# Fitting a Minibinder Around a Tryptophan on RNA Pyrophosphohydrolase

Let's begin with a tryptophan. It sat on a helix of our target, RNA pyrophosphohydrolase from Gammaproteobacteria, with aromatic rings on one side and arginines on the other. Every structure and binding change you'll meet here came from computation, with nothing measured.

Here is the target: MIDSQGYRANVGIILCSQGKVLWGKRVRQDAWQFPQGGLDDENENVDDCLYRELHEEIGLKREDVSIIKSTKHWLRYKLPRHMIRAGTGENFIGQKQKWYLLKLKSDESNINLNASDSPEFDGWEWVNYWYPLRYVVSFKREVYRQALKELSYSFFNLSYNKKAYLDCLYVSPHKEKKSKR

And here is the starting binder, 74 residues long: MRFLSAEERRLREREDKQMQMLFFIYYWMRENGASKEEIIQAFLSLLKNGKISPDDFELAIEIFFDDDDDDDDQ

The predicted pose of the binder on its target:
């Protein structure tokens, strides 16, 4: 559960579909985050934890997604002191996370925030890939930055046709017009 | 529940579109062999020409060009 350095092992989920990522609103809090959840112990298979948390928090099954990439190393953050006292009262100082980029293969109607007896979220939205970095709670921001950066190339390749994308960015002076109306 | 005005929604959408543009320019230039310095100069040009805001430029530098050399995939 908590390692010798005081970190609880945890999995983060970046679920993407059609060029956007799932962003969840926490129950009873006016705060948004990516799905995440803890390993049952230090020896649990991280992929098994991923699929368990995927189902518990957003109701998706293993066949509903493909794993595109995961982060190479644990990414650590410390909790604010007041949250440590509220959370456990143990030798707990923060979390260490492995992050997964998943592609949704099934219809988004399969998303079910009430799949467990203790829902984490009461709402969700599709947002652009970097949107969460501006709005996540401050103590998670650096881990989000590192995870999003490490997975961003895989997301880019997954989500966009490079030719159509370049056409959107191309600002030709007067040689080429994209629309004739 | 958080309440966003129409003005706040439009601001967030504009900021997201600018970051999306910088994200794609970064990887497109990398795939075409551009150096980190060449990409920074492209972003500086966009800033100087008013195509992106200073806040978006600073965020893009933090995301893609922080002093940590965590990736060496160029």
């Amino acid at each position: 559960m908590i390692d010798s350095q005081g970190y609880r092992a945890n999995v983060g989920i970046i679920l993407c579909s059609q060029g956007k990522v799932l962003w969840g609103k926490r129950v009873r809090q006016d705060a948004w985050q990516f799905p995440q959840g803890g390993l049952d112990d230090e020896n649990e298979n991280v992929d098994d934890c991923l699929y368990r948390e995927l189902h518990e928090e957003i109701g998706l099954k293993r066949e509903d997604v493909s794993i595109i990439k995961s982060t190479k190393h644990w990414l650590r953050y410390k909790l604010p002191r007041h949250m440590i006292r509220a959370g456990t009262g143990e030798n707990f100082i923060g979390q260490k996370q492995k992050w997964y980029l998943l592609k949704l293969k099934s219809d988004e109607s399969n998303i079910n925030l009430n799949a467990s007896d203790s829902p984490e979220f009461d709402g969700w939205e599709w947002v652009n890939y970097w949107y969460p970095l501006r709005y996540v709670v401050s103590f998670k921001r650096e881990v989000y930055r590192q995870a999003l950066k490490e997975l961003s190339y895989s997301f880019f390749n997954l989500s966009y046709n490079k030719k159509a994308y370049l056409d959107c960015l191309y600002v030709s002076p007067h040689k080429e017009k994209k629309s004739k109306r | 529940m958080r309440f966003l005005s129409a003005e706040e929604r439009r601001l967030r959408e504009r900021e997201d579109k600018q970051m999306q543009m910088l994200f794609f320019i970064y990887y497109w230039m990398r795939e075409n062999g551009a150096s980190k310095e060449e990409i920074i100069q492209a972003f500086l040009s966009l800033l100087k020409n008013g195509k992106i805001s200073p806040d978006d430029f600073e965020l893009a530098i933090e995301i893609f060009f922080d002093d940590d050399d965590d990736d060496d995939d160029q």

That tryptophan was the target's W130, and the binder's first and third helices met over it. Each variant was built on the best design so far and compared with it.

## The first helix and the aromatic patch

We start with F23Y, in the first helix. The binder's F23 lay against the target's Y129, W130, S152, F155 and F156. The swap was expected to hurt. The binder shifted, the tyrosine lost Y129 and F155, and the binder's Y27 let go of S152 and F156. Perhaps the added hydroxyl was awkward in that pose.

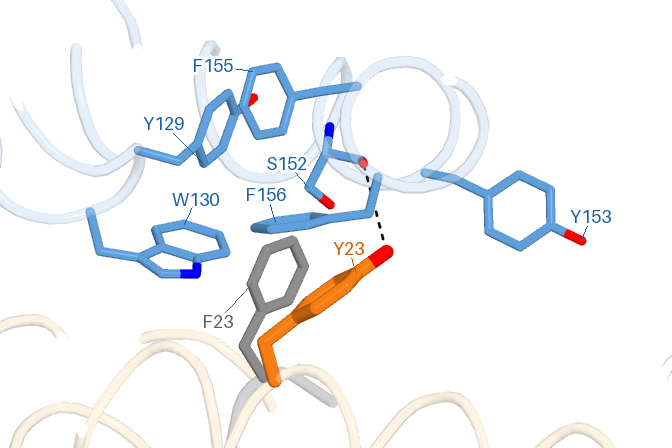
F23Y near target W130, S152 and F156, with the old side chain gray, the new one orange and target residues blue. The close-ups each come from a single predicted structure, whose polar contacts are dashed; the text goes by what most predictions agree on, which may be fewer bonds.

Next came R2K/D16H/F23Y/D70E. Besides F23's aromatic contacts, the binder's D16 rested on target N128 and Y131, R2 grazed target D30, and D70 had no lasting partner. This variant was predicted to bind worse. No reliable pose emerged, so we can't single out a swap.

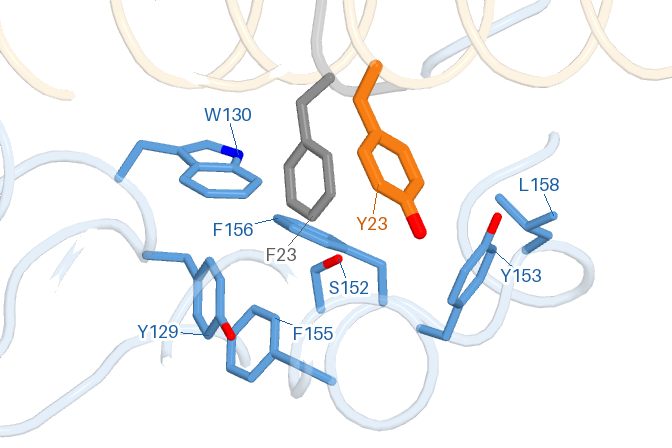
F23Y with target Y129, W130, F155 and F156.

Then K17F/Q20N, both in the first helix. K17 had no stable contact, and Q20 only brushed the target's N128. The predicted effect was positive, and both were kept. In a shifted pose, F17 lay against target Y165 and made a backbone hydrogen bond with it, while N20 hydrogen-bonded to N128 and touched F156 and Y165. The binder's M19 also reached W130. A new ring and a shorter amide may both have suited this aromatic surface.

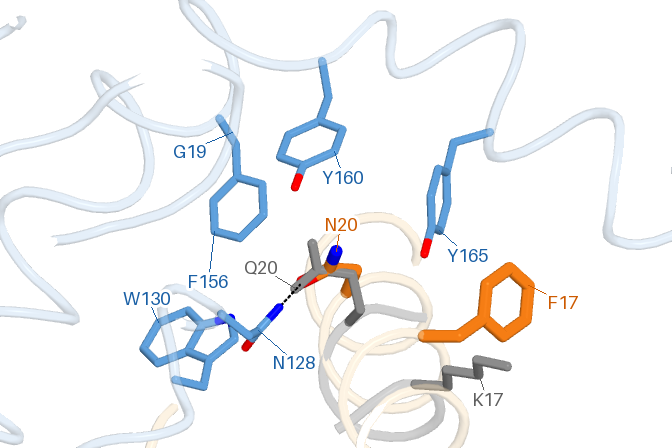
K17F/Q20N with target N128, F156 and Y165.

## Where the two helices met

In the third helix, consider E62D/F64Q. E62 formed a salt bridge with target R141 and a backbone hydrogen bond with R145; F64 leaned on W130 and made a backbone hydrogen bond with K149. The pair was expected to hurt badly, and the binder had no dependable placement. A shorter acid might fall short of its arginine, and glutamine would cover a tryptophan poorly.

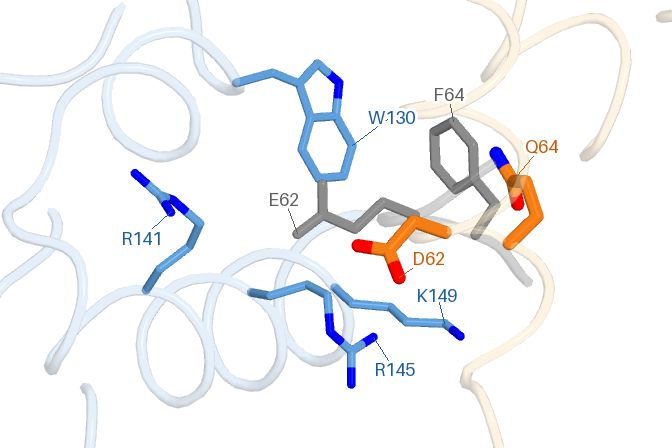
E62D/F64Q with target W130, R141, R145 and K149.

F23Y then returned, now alongside F17 and N20, where F23 touched target W130, S152 and F156. Predicted binding was essentially unchanged, and the swap wasn't kept. Tyrosine held those same partners. Its earlier cost apparently depended on the surrounding pose.

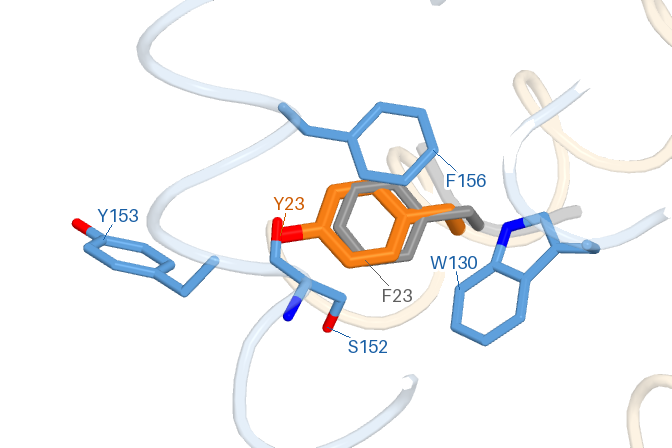
F23Y with target W130, S152 and F156.

M19K/L59D changed one residue on each helix. M19 rested on the target's W130, and L59 on its R134. The predicted effect was strongly negative, with no trustworthy pose. You might expect aspartate to suit an arginine, but arginine also offers a hydrocarbon stem for packing. Either new charge could have disrupted a nonpolar contact.

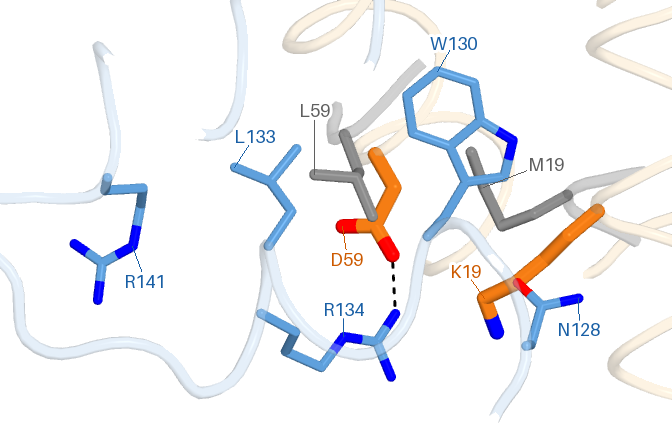
M19K/L59D with target W130, L133 and R134.

Now a single swap, I63A. This third-helix isoleucine contacted target W130 and L133, with a backbone hydrogen bond to R145. The variant was predicted to bind better and became the best design so far. Alanine retained only W130, but the binder's L59 gained L133 and its N20 gained Y160. The smaller side chain probably let its neighbors settle against the target.

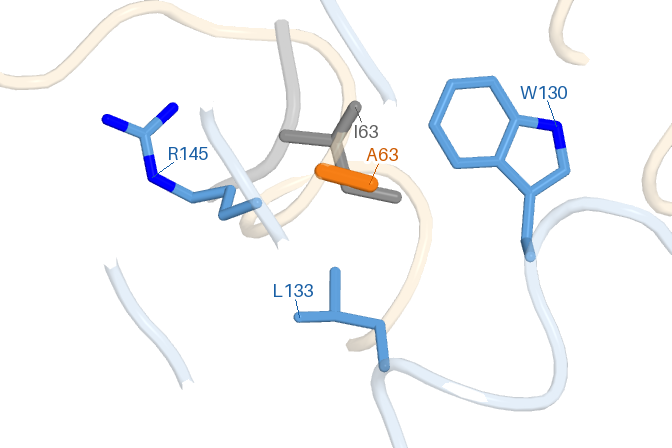
I63A with target W130, L133 and R145.

From there came M19A/A63V, changing two binder residues that both touched W130. This was expected to hurt considerably. A19 only skimmed target N128 and W130, while V63 kept W130 and added packing and a backbone hydrogen bond with K149. Losing methionine's reach may have mattered, as might restoring a branched side chain at 63; the variant didn't separate them.

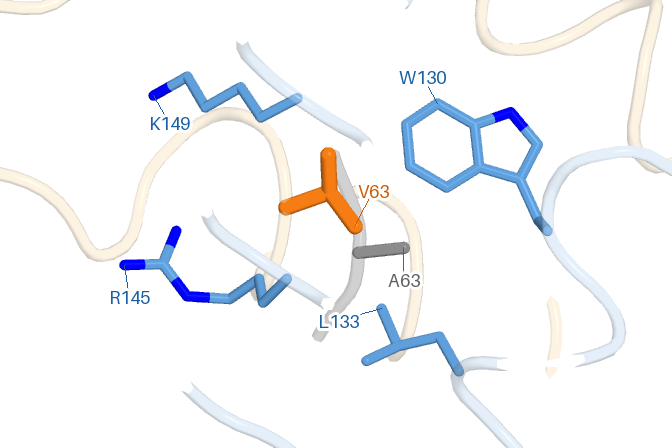
The A63V swap with target W130, L133, R145 and K149.

F64E/F65W sat at the end of the third helix. F64 still contacted target W130 and K149, and F65 made a backbone hydrogen bond with R145. Predicted binding was much worse, and no convincing pose was found. Once again a polar replacement for F64 accompanied a large loss, suggesting that its ring mattered, though the bulky new tryptophan could also have interfered.

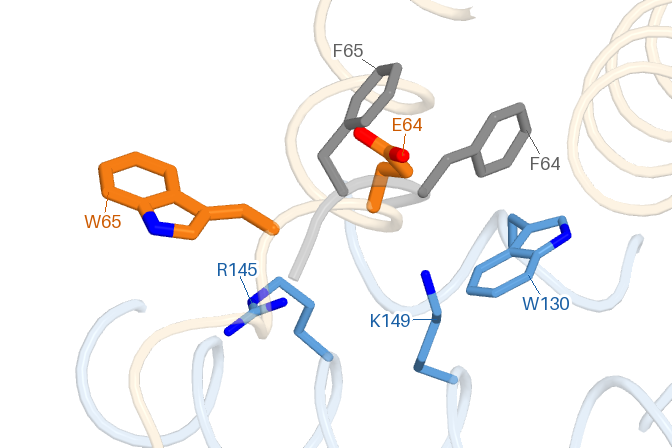
F64E/F65W with target W130, R145 and K149.

## Along the first helix and out to the edges

Take M1F/F23S/D66S/D72E. F23 lay on target W130, S152 and F156, and D66, in the binder's tail, formed a salt bridge with R145. M1 and D72 had no regular partners. Together, the swaps were expected to help, and all were carried forward.

The pose moved. S23 hydrogen-bonded to W130 and touched F156, S66 rested against R145, and F1 and E72 stayed unengaged. The binder's Y27 and E31 gained hydrogen bonds to the target's K149 backbone and Y153, respectively. Serine may have made room while accepting a bond from the indole NH, but the credit belonged to the whole set.

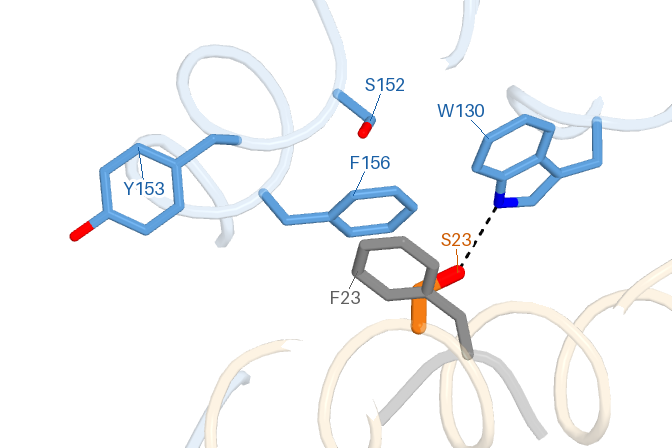
The F23S swap with target W130, S152, Y153 and F156.

A42E altered the second helix, where alanine had no persistent contact with the target. The predicted effect was neutral, so alanine stayed. Glutamate found no partner either, which likely explained the indifference.

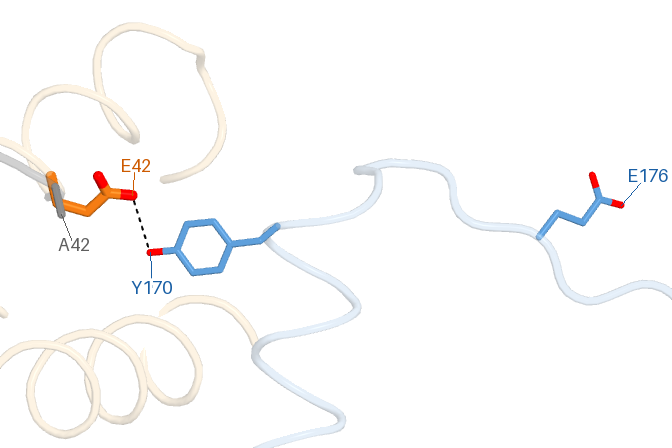
A42E with target Y170 and E176.

Back on the first helix came Y27F/E31K. Y27 packed against target S152 and Y153 and hydrogen-bonded to S152 and the K149 backbone. E31 touched Y153 and hydrogen-bonded to it. The variant was predicted to bind better, and both swaps were adopted. F27 preserved the packing, K31 had no consistent contact, and those hydrogen bonds disappeared. The contacts didn't explain the gain, although polar bonds must always repay the cost of shedding water.

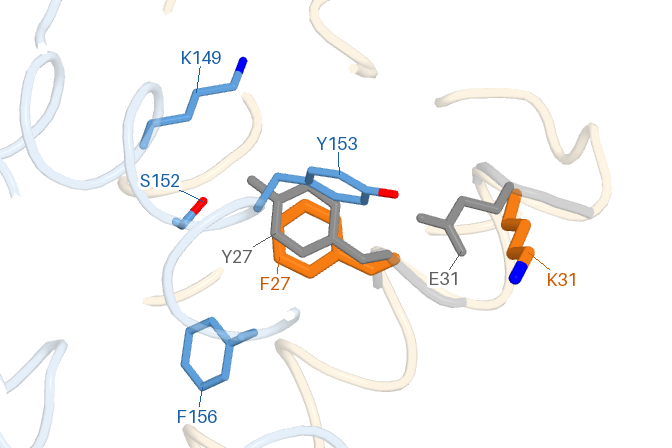
Y27F/E31K with target K149, S152, Y153 and F156.

R12Y/Y26K changed the same helix. R12 formed a salt bridge with target E125 and lay along Y131, while Y26 just reached K149. The predicted effect was sharply negative. Neither replacement held a contact, and as the pose shifted, the binder's D16 lost its salt bridge to the target's K20, F27 lost S152, and L59 lost L133. R12 may have been holding that end of the helix in place, though it wasn't swapped alone.

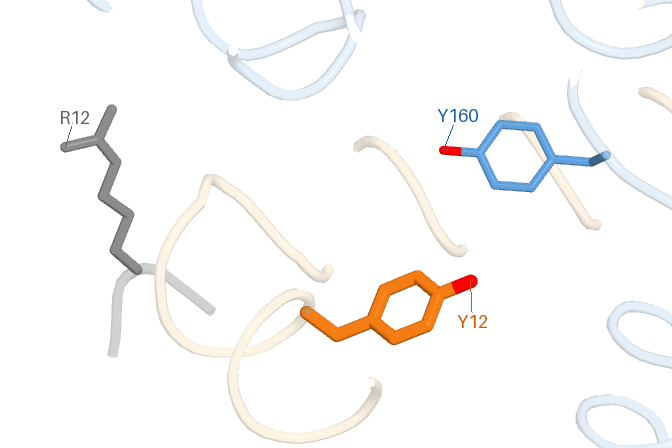
R12Y with target Y160, showing the old binder laid onto the new pose.

## The leucine and the contacts across from it

Next, L59A by itself. This third-helix leucine lay against target L133 and R134. The swap was expected to hurt greatly, and the binder could no longer be placed with confidence. Alanine was presumably too short to span the target's leucine and the arginine stem, a loss of packing that would also fit the earlier variant with aspartate here.

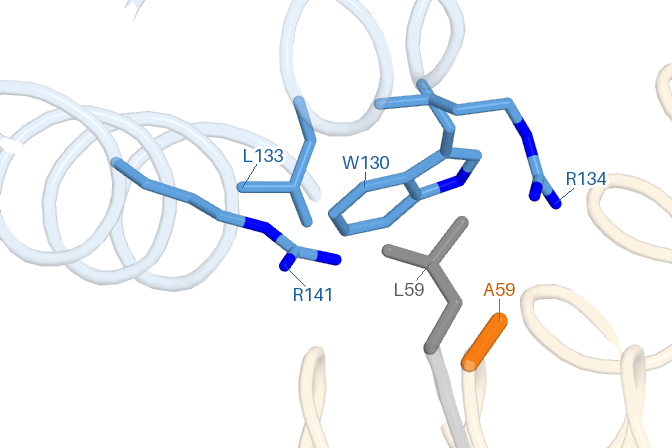
L59A with target W130, L133, R134 and R141.

D16H/N20Q/F24W/L59V revisited that leucine along with the first helix. The binder's D16 paired with target K20 and touched N128. Its N20 hydrogen-bonded to N128 and touched F156, and F24 nestled among F156, A164, Y165 and C168. This variant was predicted to bind far worse.

In the shifted pose, H16 lost the salt bridge, Q20 lost the hydrogen bond, W24 kept only Y165, and V59 scarcely reached R134. Each loss was a plausible contributor, and valine's short reach echoed the alanine result.

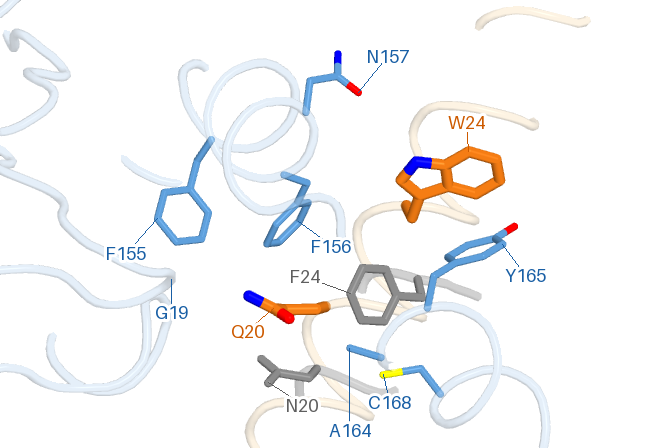
The N20Q/F24W swaps with target F156, A164, Y165 and C168.

## The whole interface

The best design overall carried M1F/K17F/Q20N/F23S/Y27F/E31K/I63A/D66S/D72E. It was predicted to bind far better than the start, with a confidently modelled interface.

Its sequence was: FRFLSAEERRLREREDFQMNMLSFIYFWMRKNGASKEEIIQAFLSLLKNGKISPDDFELAIEAFFSDDDDDEDQ

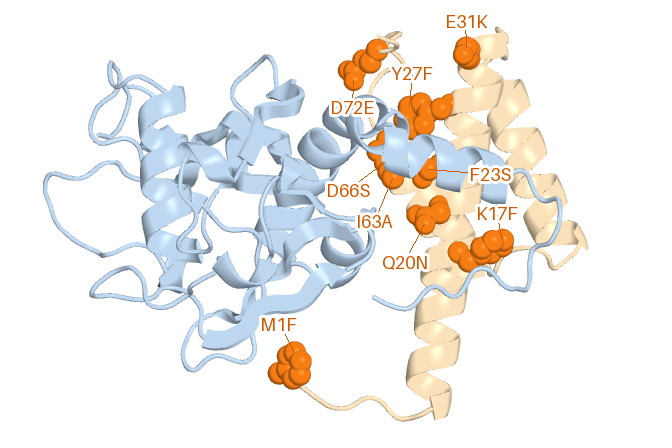
The final complex, with the target pale blue, the binder pale orange and side chains that differ from the start as orange spheres.

So what did this target want? The predictions favored surrounding its W130 with a mix of sizes: the binder's long M19 and aromatic F64, a small alanine at 63, and a hydrogen-bonding serine at 23. They favored leucine at 59 against target L133 and R134. Along the aromatic patch, they favored phenylalanines at binder positions 24 and 27, with asparagine at 20 bonding to target N128.

Around that core, the preferred design matched charges: binder R12 with target E125, D16 with K20, D56 with R134, E62 with R141, and D67 with R145 and K149.

The predictions argued against shortening L59. More tentatively, since these swaps came in groups, they argued against shrinking or charging M19, making position 64 polar, enlarging F24 or A63, and disturbing the salt bridges at binder positions 12, 16 and 62.